# Fitting a nanobody to a stress-response A/B barrel protein

How can a binder cover nonpolar side chains while satisfying the charged and polar groups beside them? That is the problem at this largely helical site on a stress-response A/B barrel domain-containing protein from leotiomyceta.

Target: MASKQIHRVTMFKIPSPVDQKRLIDLYRGLPDRALKDGKRYILSAAVGPTFDDARNQGYTLAAFTMFETEDDMKYYDEQCSEHAEIKKLARSLQIPKPMMVYFQNAL

Starting nanobody: QVQLQESGGGLVQAGGSLRLSCVASGRTSDLDAIVWFRQAPGKERKFVAAIDDEDLYYAESVKGRFTISRDNAKNTVHLQMNSLKPEDTAVYYCHSRNKYSSDQYWGKGTQVTVSS

All structures and effects on binding here are computed, not measured in a laboratory. Numbering is sequential along each chain, rather than by antibody convention. Swaps always change the binder and are made in the parent sequence, the best design so far.

## Design 1

Binder D32 and D52 form salt bridges with target R22, while A33 and D52 touch target V18. What do D32S, A33N and D52F do?

Predicted affinity decreases. No reliable pose emerges, perhaps because R22 loses its acidic partners.

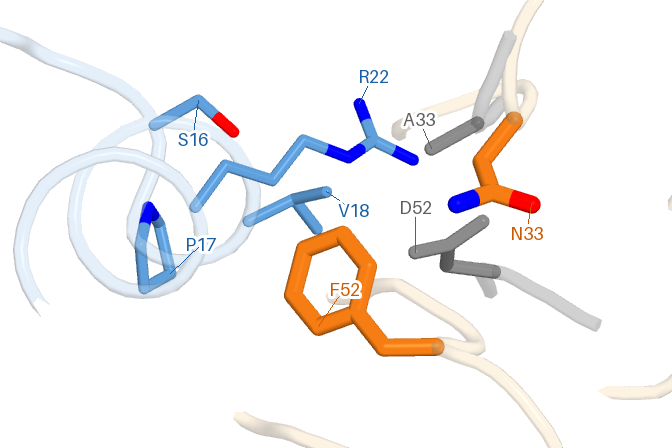
D52F and A33N overlaid on the parent pose near target V18 and R22, with old side chains gray, new ones orange and target residues blue. These views use one predicted model apiece and draw its polar contacts as dashes; the text goes by what most predictions agree on, which may be fewer bonds.

## Design 2

Binder R97 pairs with target D19 and touches L93; binder S102 grazes target S92 and Q94. How do R97G and S102R fare?

They are predicted to be deleterious. The binder's placement becomes uncertain, possibly through loss of the D19 salt bridge.

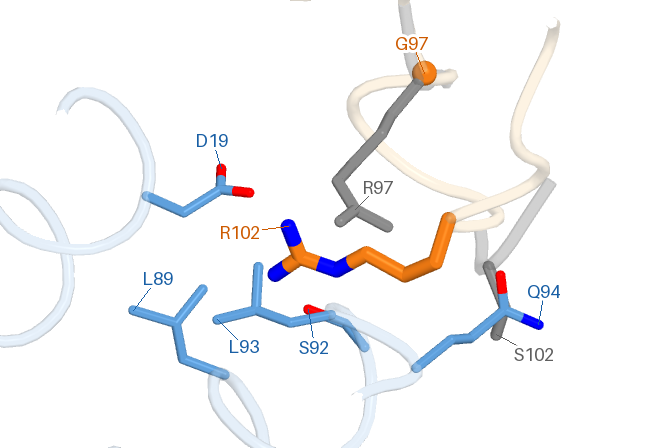
S102R and R97G overlaid on the parent pose near target D19, S92 and L93.

## Design 3

Binder D52 contacts target V18 and R22, and binder Y57 covers target P17 and V18. What follows from D52T and Y57W?

Predicted affinity increases, and both swaps carry forward. T52 keeps V18 but gives up the salt bridge. W57 additionally reaches target K21, so its larger ring may supply the gain.

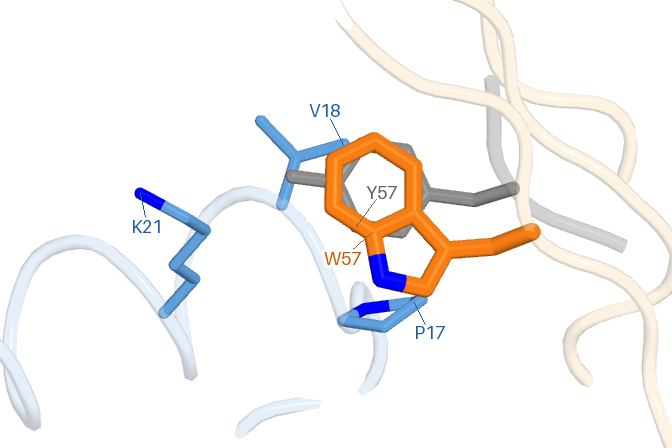
Y57W beside target P17, V18 and K21.

## Design 4

Binder D32 pairs with target R22, T52 touches target V18, and D55 skims target K21. What about D32A, T52F and D55G?

Predicted affinity decreases sharply, leaving no dependable pose. Lost charge pairing and crowding near V18 are possible causes.

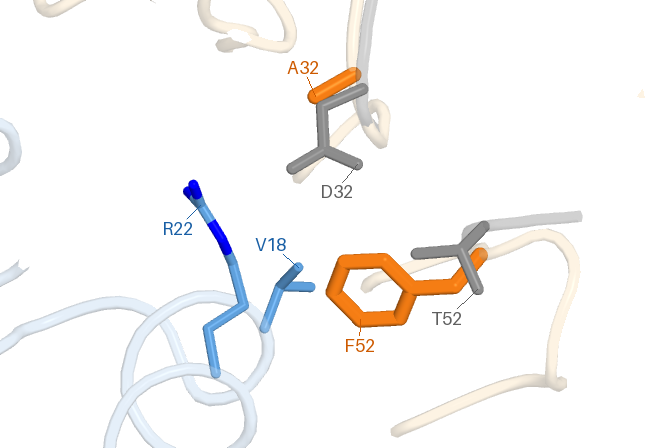
T52F and D32A overlaid on the parent pose near target V18 and R22.

## Design 5

Binder V35 grazes target S16 and V18, T52 rests on V18, and S102 skims target S92 and Q94. What happens with V35Q, T52H and S102Y?

The modelled interface improves greatly, making this the parent sequence. Q35 hydrogen-bonds to target S16 and D19, while H52 only brushes target R22. Y102 hydrogen-bonds to target E85 and lies against E85, K88 and L89. The longer side chains at 35 and 102 probably help by reaching groups their predecessors cannot.

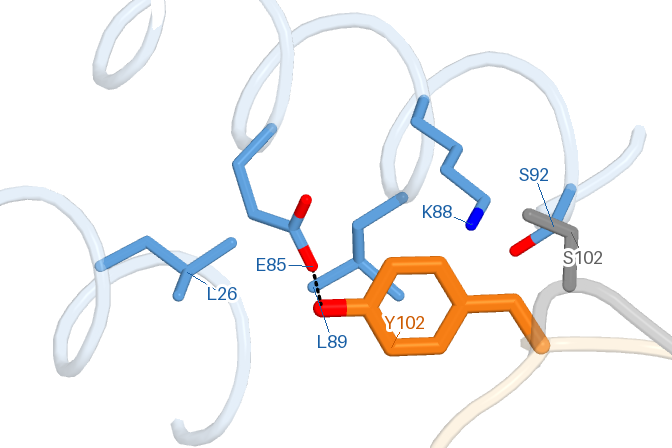
S102Y near target E85, K88 and L89, with the old binder overlaid on the new pose.

## Design 6

Binder S101 brushes target K88, and Y102 engages target E85, K88 and L89. What do S101W and Y102S bring?

They are predicted to be strongly deleterious. Neither new residue holds a contact, and binder Q35 loses target D19. A neighboring ring apparently cannot replace the tyrosine.

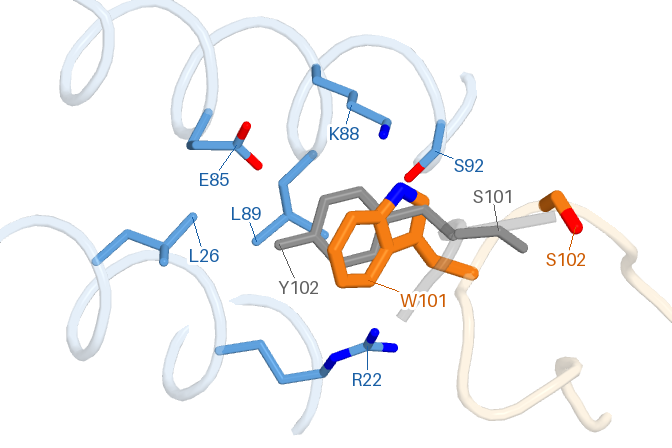
Y102S and S101W near target E85, K88 and L89.

## Design 7

Binder A33 touches target V18, while Y100 grazes target K88. How do A33V and Y100G perform?

Predicted affinity decreases greatly. V33 still touches V18, G100 has no lasting contact, and binder Q35 loses target D19. The swapped residues' contacts explain little, though glycine may loosen the loop carrying Y102.

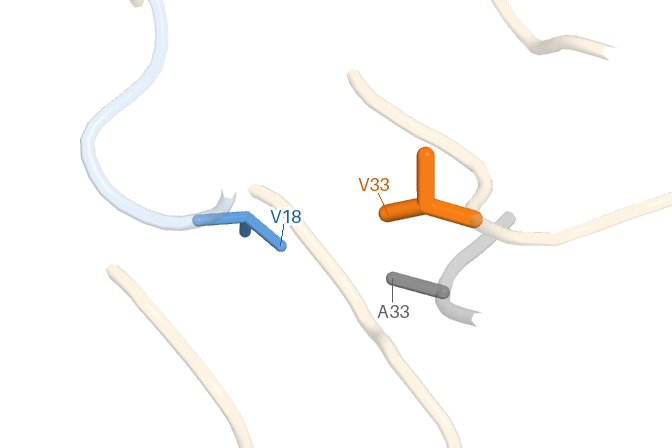
A33V beside target V18.

## Design 8

Binder D32 and R97 pair with target R22 and D19 respectively, and W57 covers target P17 and V18. What comes of D32A, W57V and R97A?

The modelled interface deteriorates severely, with no trustworthy placement. Removing salt bridges and an aromatic surface together probably leaves too little anchorage.

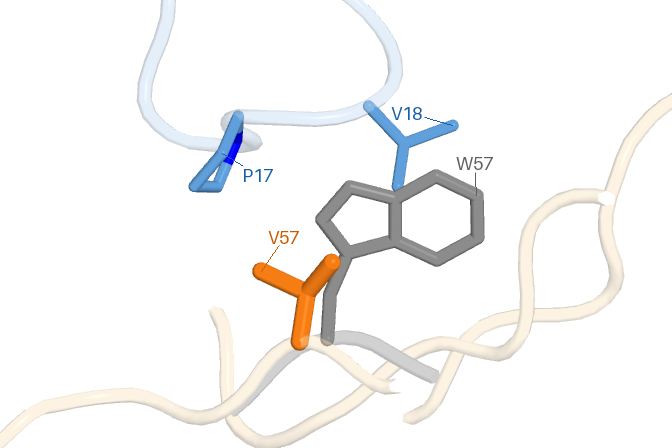
W57V beside target P17 and V18.

## Design 9

Binder H52 brushes target R22; Q104 hydrogen-bonds to the target's S92 backbone and touches its Q94. What do H52T and Q104S change?

The pair is predicted to be beneficial and enters the parent sequence. T52 regains target V18 and binder W57 regains target K21, while S104 only grazes S92 and Q94. The restored packing plausibly outweighs the lost hydrogen bond.

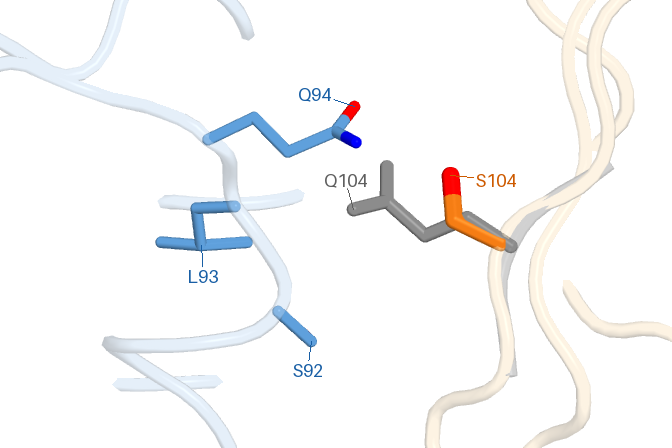
Q104S beside target S92, L93 and Q94.

## Design 10

Binder D32 pairs with target R22, W57 covers target P17, V18 and K21, and Y102 engages target E85, K88 and L89. What follows from D32L, W57Y and Y102A?

Predicted affinity decreases steeply, and the binder shifts. L32 touches V18 and R22 without a salt bridge, Y57 misses K21, and A102 meets target S92 instead. These losses probably compound.

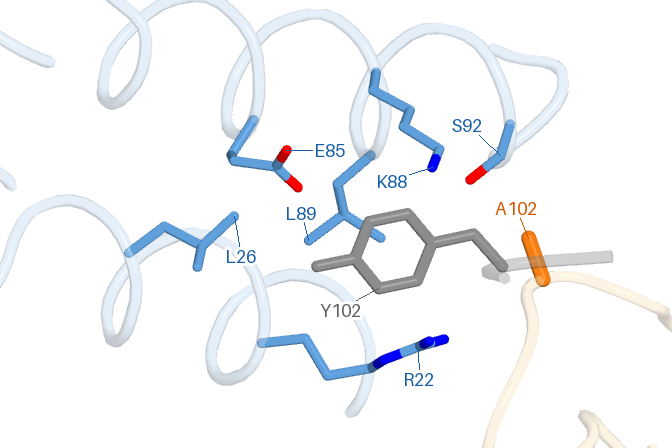
Y102A near target E85, K88, L89 and S92.

## Design 11

Binder A33 skims target V18, while R97 pairs with target D19 and hydrogen-bonds to target S92. How do A33N and R97Y fare?

They are predicted to be highly deleterious. N33 finds no stable partner, and Y97 hydrogen-bonds to target R22, seemingly a poor exchange for arginine's contacts.

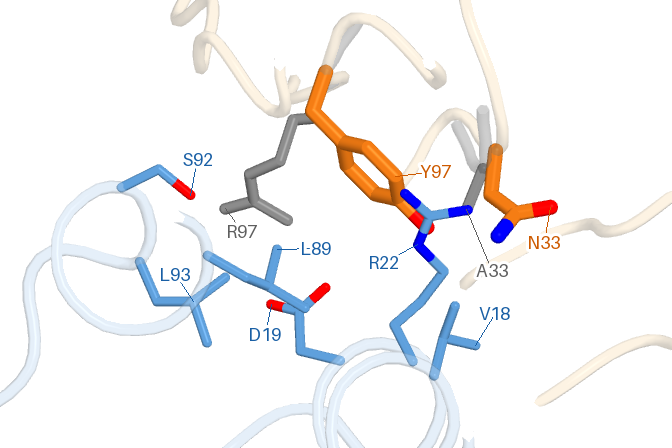
R97Y and A33N near target V18, D19, R22 and S92.

## Design 12

Binder D32 pairs with target R22, and Q35 hydrogen-bonds to target S16 and D19. What about D32W and Q35T?

The modelled interface deteriorates markedly. W32 lies against target V18 and R22 but offers no charge. T35 merely brushes S16 and V18, and is probably too short to reproduce glutamine's bonds.

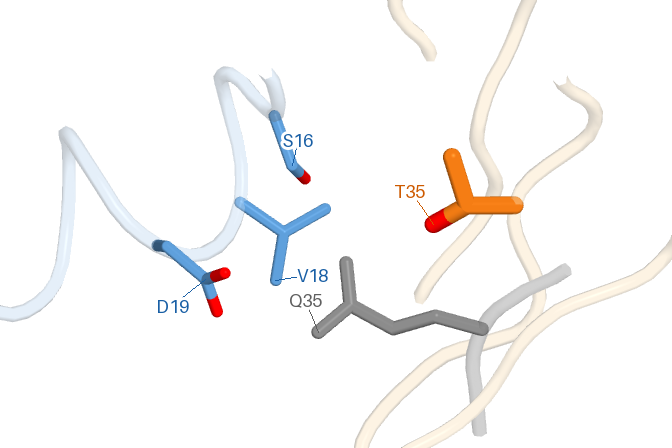
Q35T beside target S16, V18 and D19.

## Design 13

Binder D32 contacts target R22, and R97 holds target D19 and S92. What happens with D32Y and R97Y?

Predicted affinity decreases. Both rings rest against R22, and Y32 also meets target V18. This packing may partly offset the lost salt bridges.

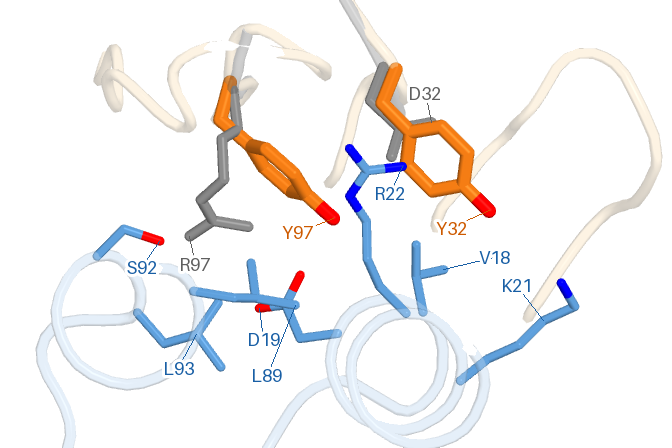
R97Y and D32Y near target V18, D19, R22 and S92.

## Design 14

With binder D32 on target R22 and Y102 on target E85, K88 and L89, what do D32L and Y102S do?

Predicted affinity decreases greatly, and the pose moves. L32 touches target V18 and R22, while S102 meets target S92. The resemblance to design 10 suggests that keeping W57 cannot compensate.

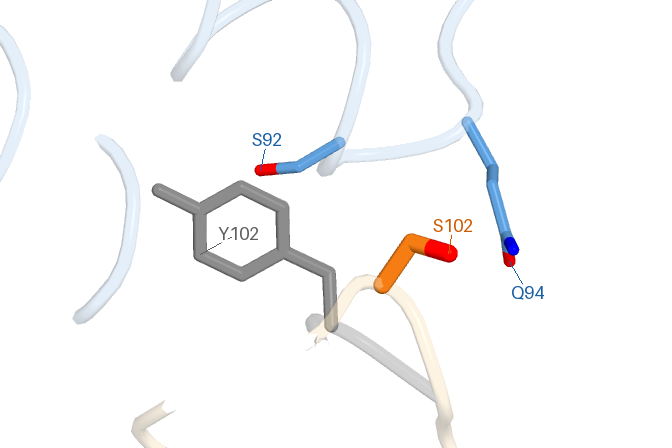
Y102S near target S92 and Q94, with the old binder overlaid on the new pose.

## Design 15

Starting from those same contacts, how do D32G and Y102F perform?

They are predicted to be deleterious. G32 loses contact, and F102 touches target R22, L89 and S92 but lacks the hydroxyl that bonds to E85. Keeping a ring may explain why the decline is smaller than in design 14, although position 32 also differs.

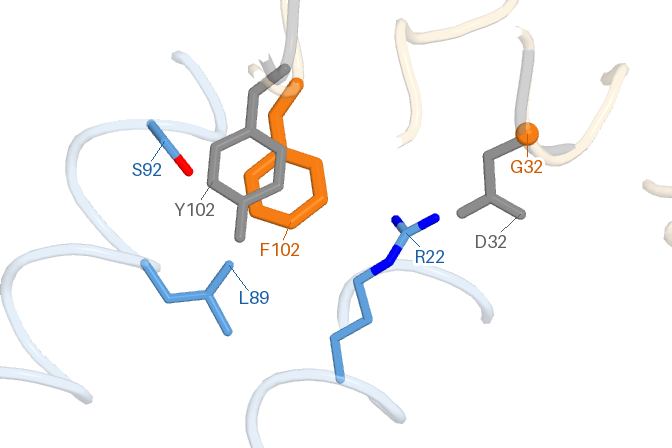
Y102F and D32G near target R22, L89 and S92, with the old binder overlaid on the new pose.

## Design 16

Binder Q35 bonds to target S16 and D19, T52 touches target V18, and R97 holds target D19 and S92. What comes of Q35L, T52F and R97N?

The modelled interface deteriorates severely, and no credible pose remains. Stripping D19 of its partners may contribute, as may bulk at 52.

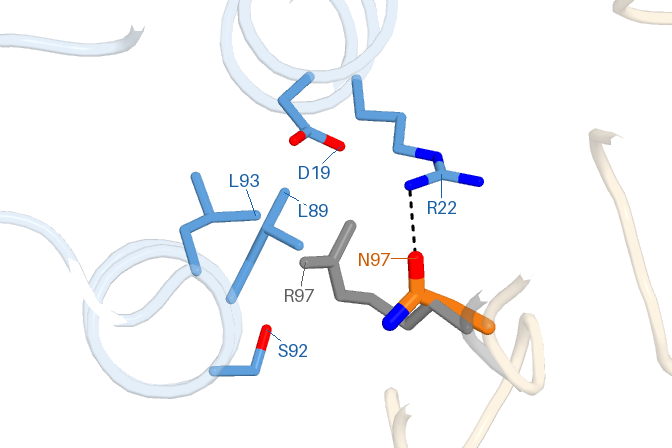
R97N near target D19, R22 and S92.

## Design 17

Binder D32 pairs with target R22, T52 meets target V18, and Y102 engages target E85, K88 and L89. What do D32V, T52D and Y102S bring?

Predicted affinity decreases sharply. In a shifted pose, V32 touches V18 and R22, and S102 grazes target S92 and Q94. Binder D52, E54 and D55 form salt bridges with target K21, apparently without repaying the losses.

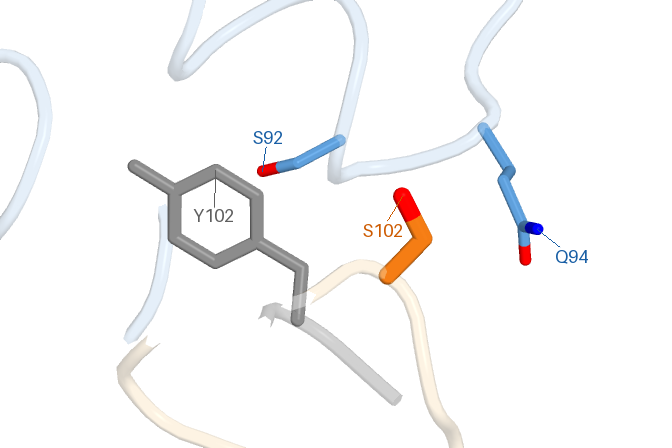
Y102S beside target S92 and Q94, with the old binder overlaid on the new pose.

## Design 18

Binder R97 holds target D19 and S92, Y100 skims target K88, and Y102 engages target E85, K88 and L89. How do R97I, Y100R and Y102L fare?

They are predicted to be strongly deleterious. I97 touches target R22, L102 reaches target L26, and R100 finds no lasting partner. Nonpolar packing seems unable to replace the polar bonds, despite new contacts elsewhere.

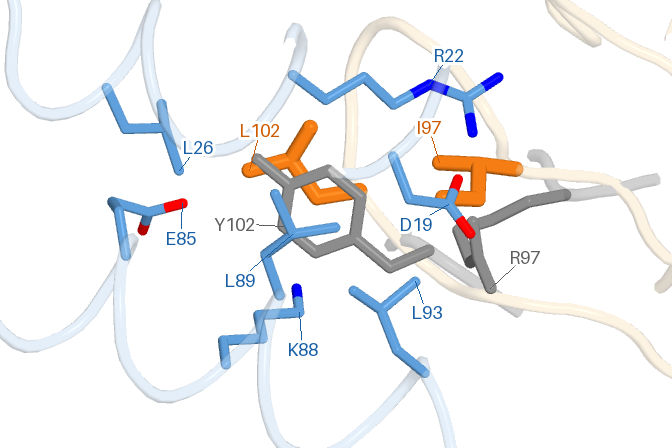
Y102L and R97I near target D19, R22, L26 and E85.

## What this target wants

Design 9 is the best overall, with predicted affinity far above the start. It carries V35Q, D52T, Y57W, S102Y and Q104S.

Final nanobody: QVQLQESGGGLVQAGGSLRLSCVASGRTSDLDAIQWFRQAPGKERKFVAAITDEDLWYAESVKGRFTISRDNAKNTVHLQMNSLKPEDTAVYYCHSRNKYSYDSYWGKGTQVTVSS

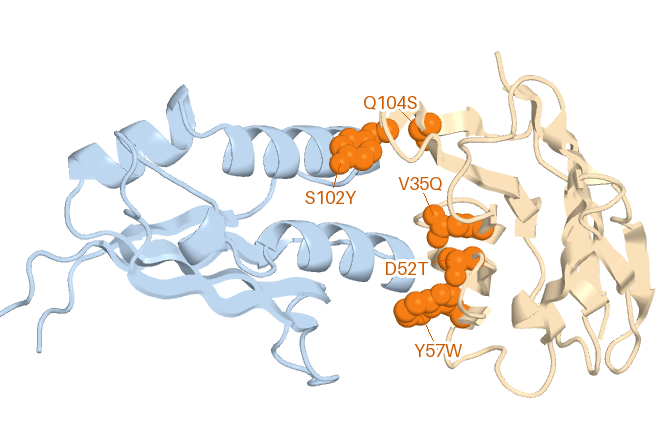
The final complex, with the target pale blue, the binder pale orange and side chains that differ from the start as orange spheres.

The predictions favor complementary charges: an acid at binder position 32 for target R22, and arginine at 97 for target D19 and S92. They also favor a polar side chain with reach, glutamine, at 35 for target S16 and D19.

For packing, they favor compact threonine at 52 on target V18 and broad tryptophan at 57 across target P17, V18 and K21. Tyrosine at 102 offers both a ring for target K88 and L89 and a hydroxyl for E85. The binder's framework completes the interface, with F37 and F47 around target S16 and W106 bonding to target Q94.

The predictions disfavor designs that trade the charges at 32 and 97 for packing, lose Q35 or Y102, or place phenylalanine at 52. Because every design combines swaps, these preferences remain inferences about individual positions.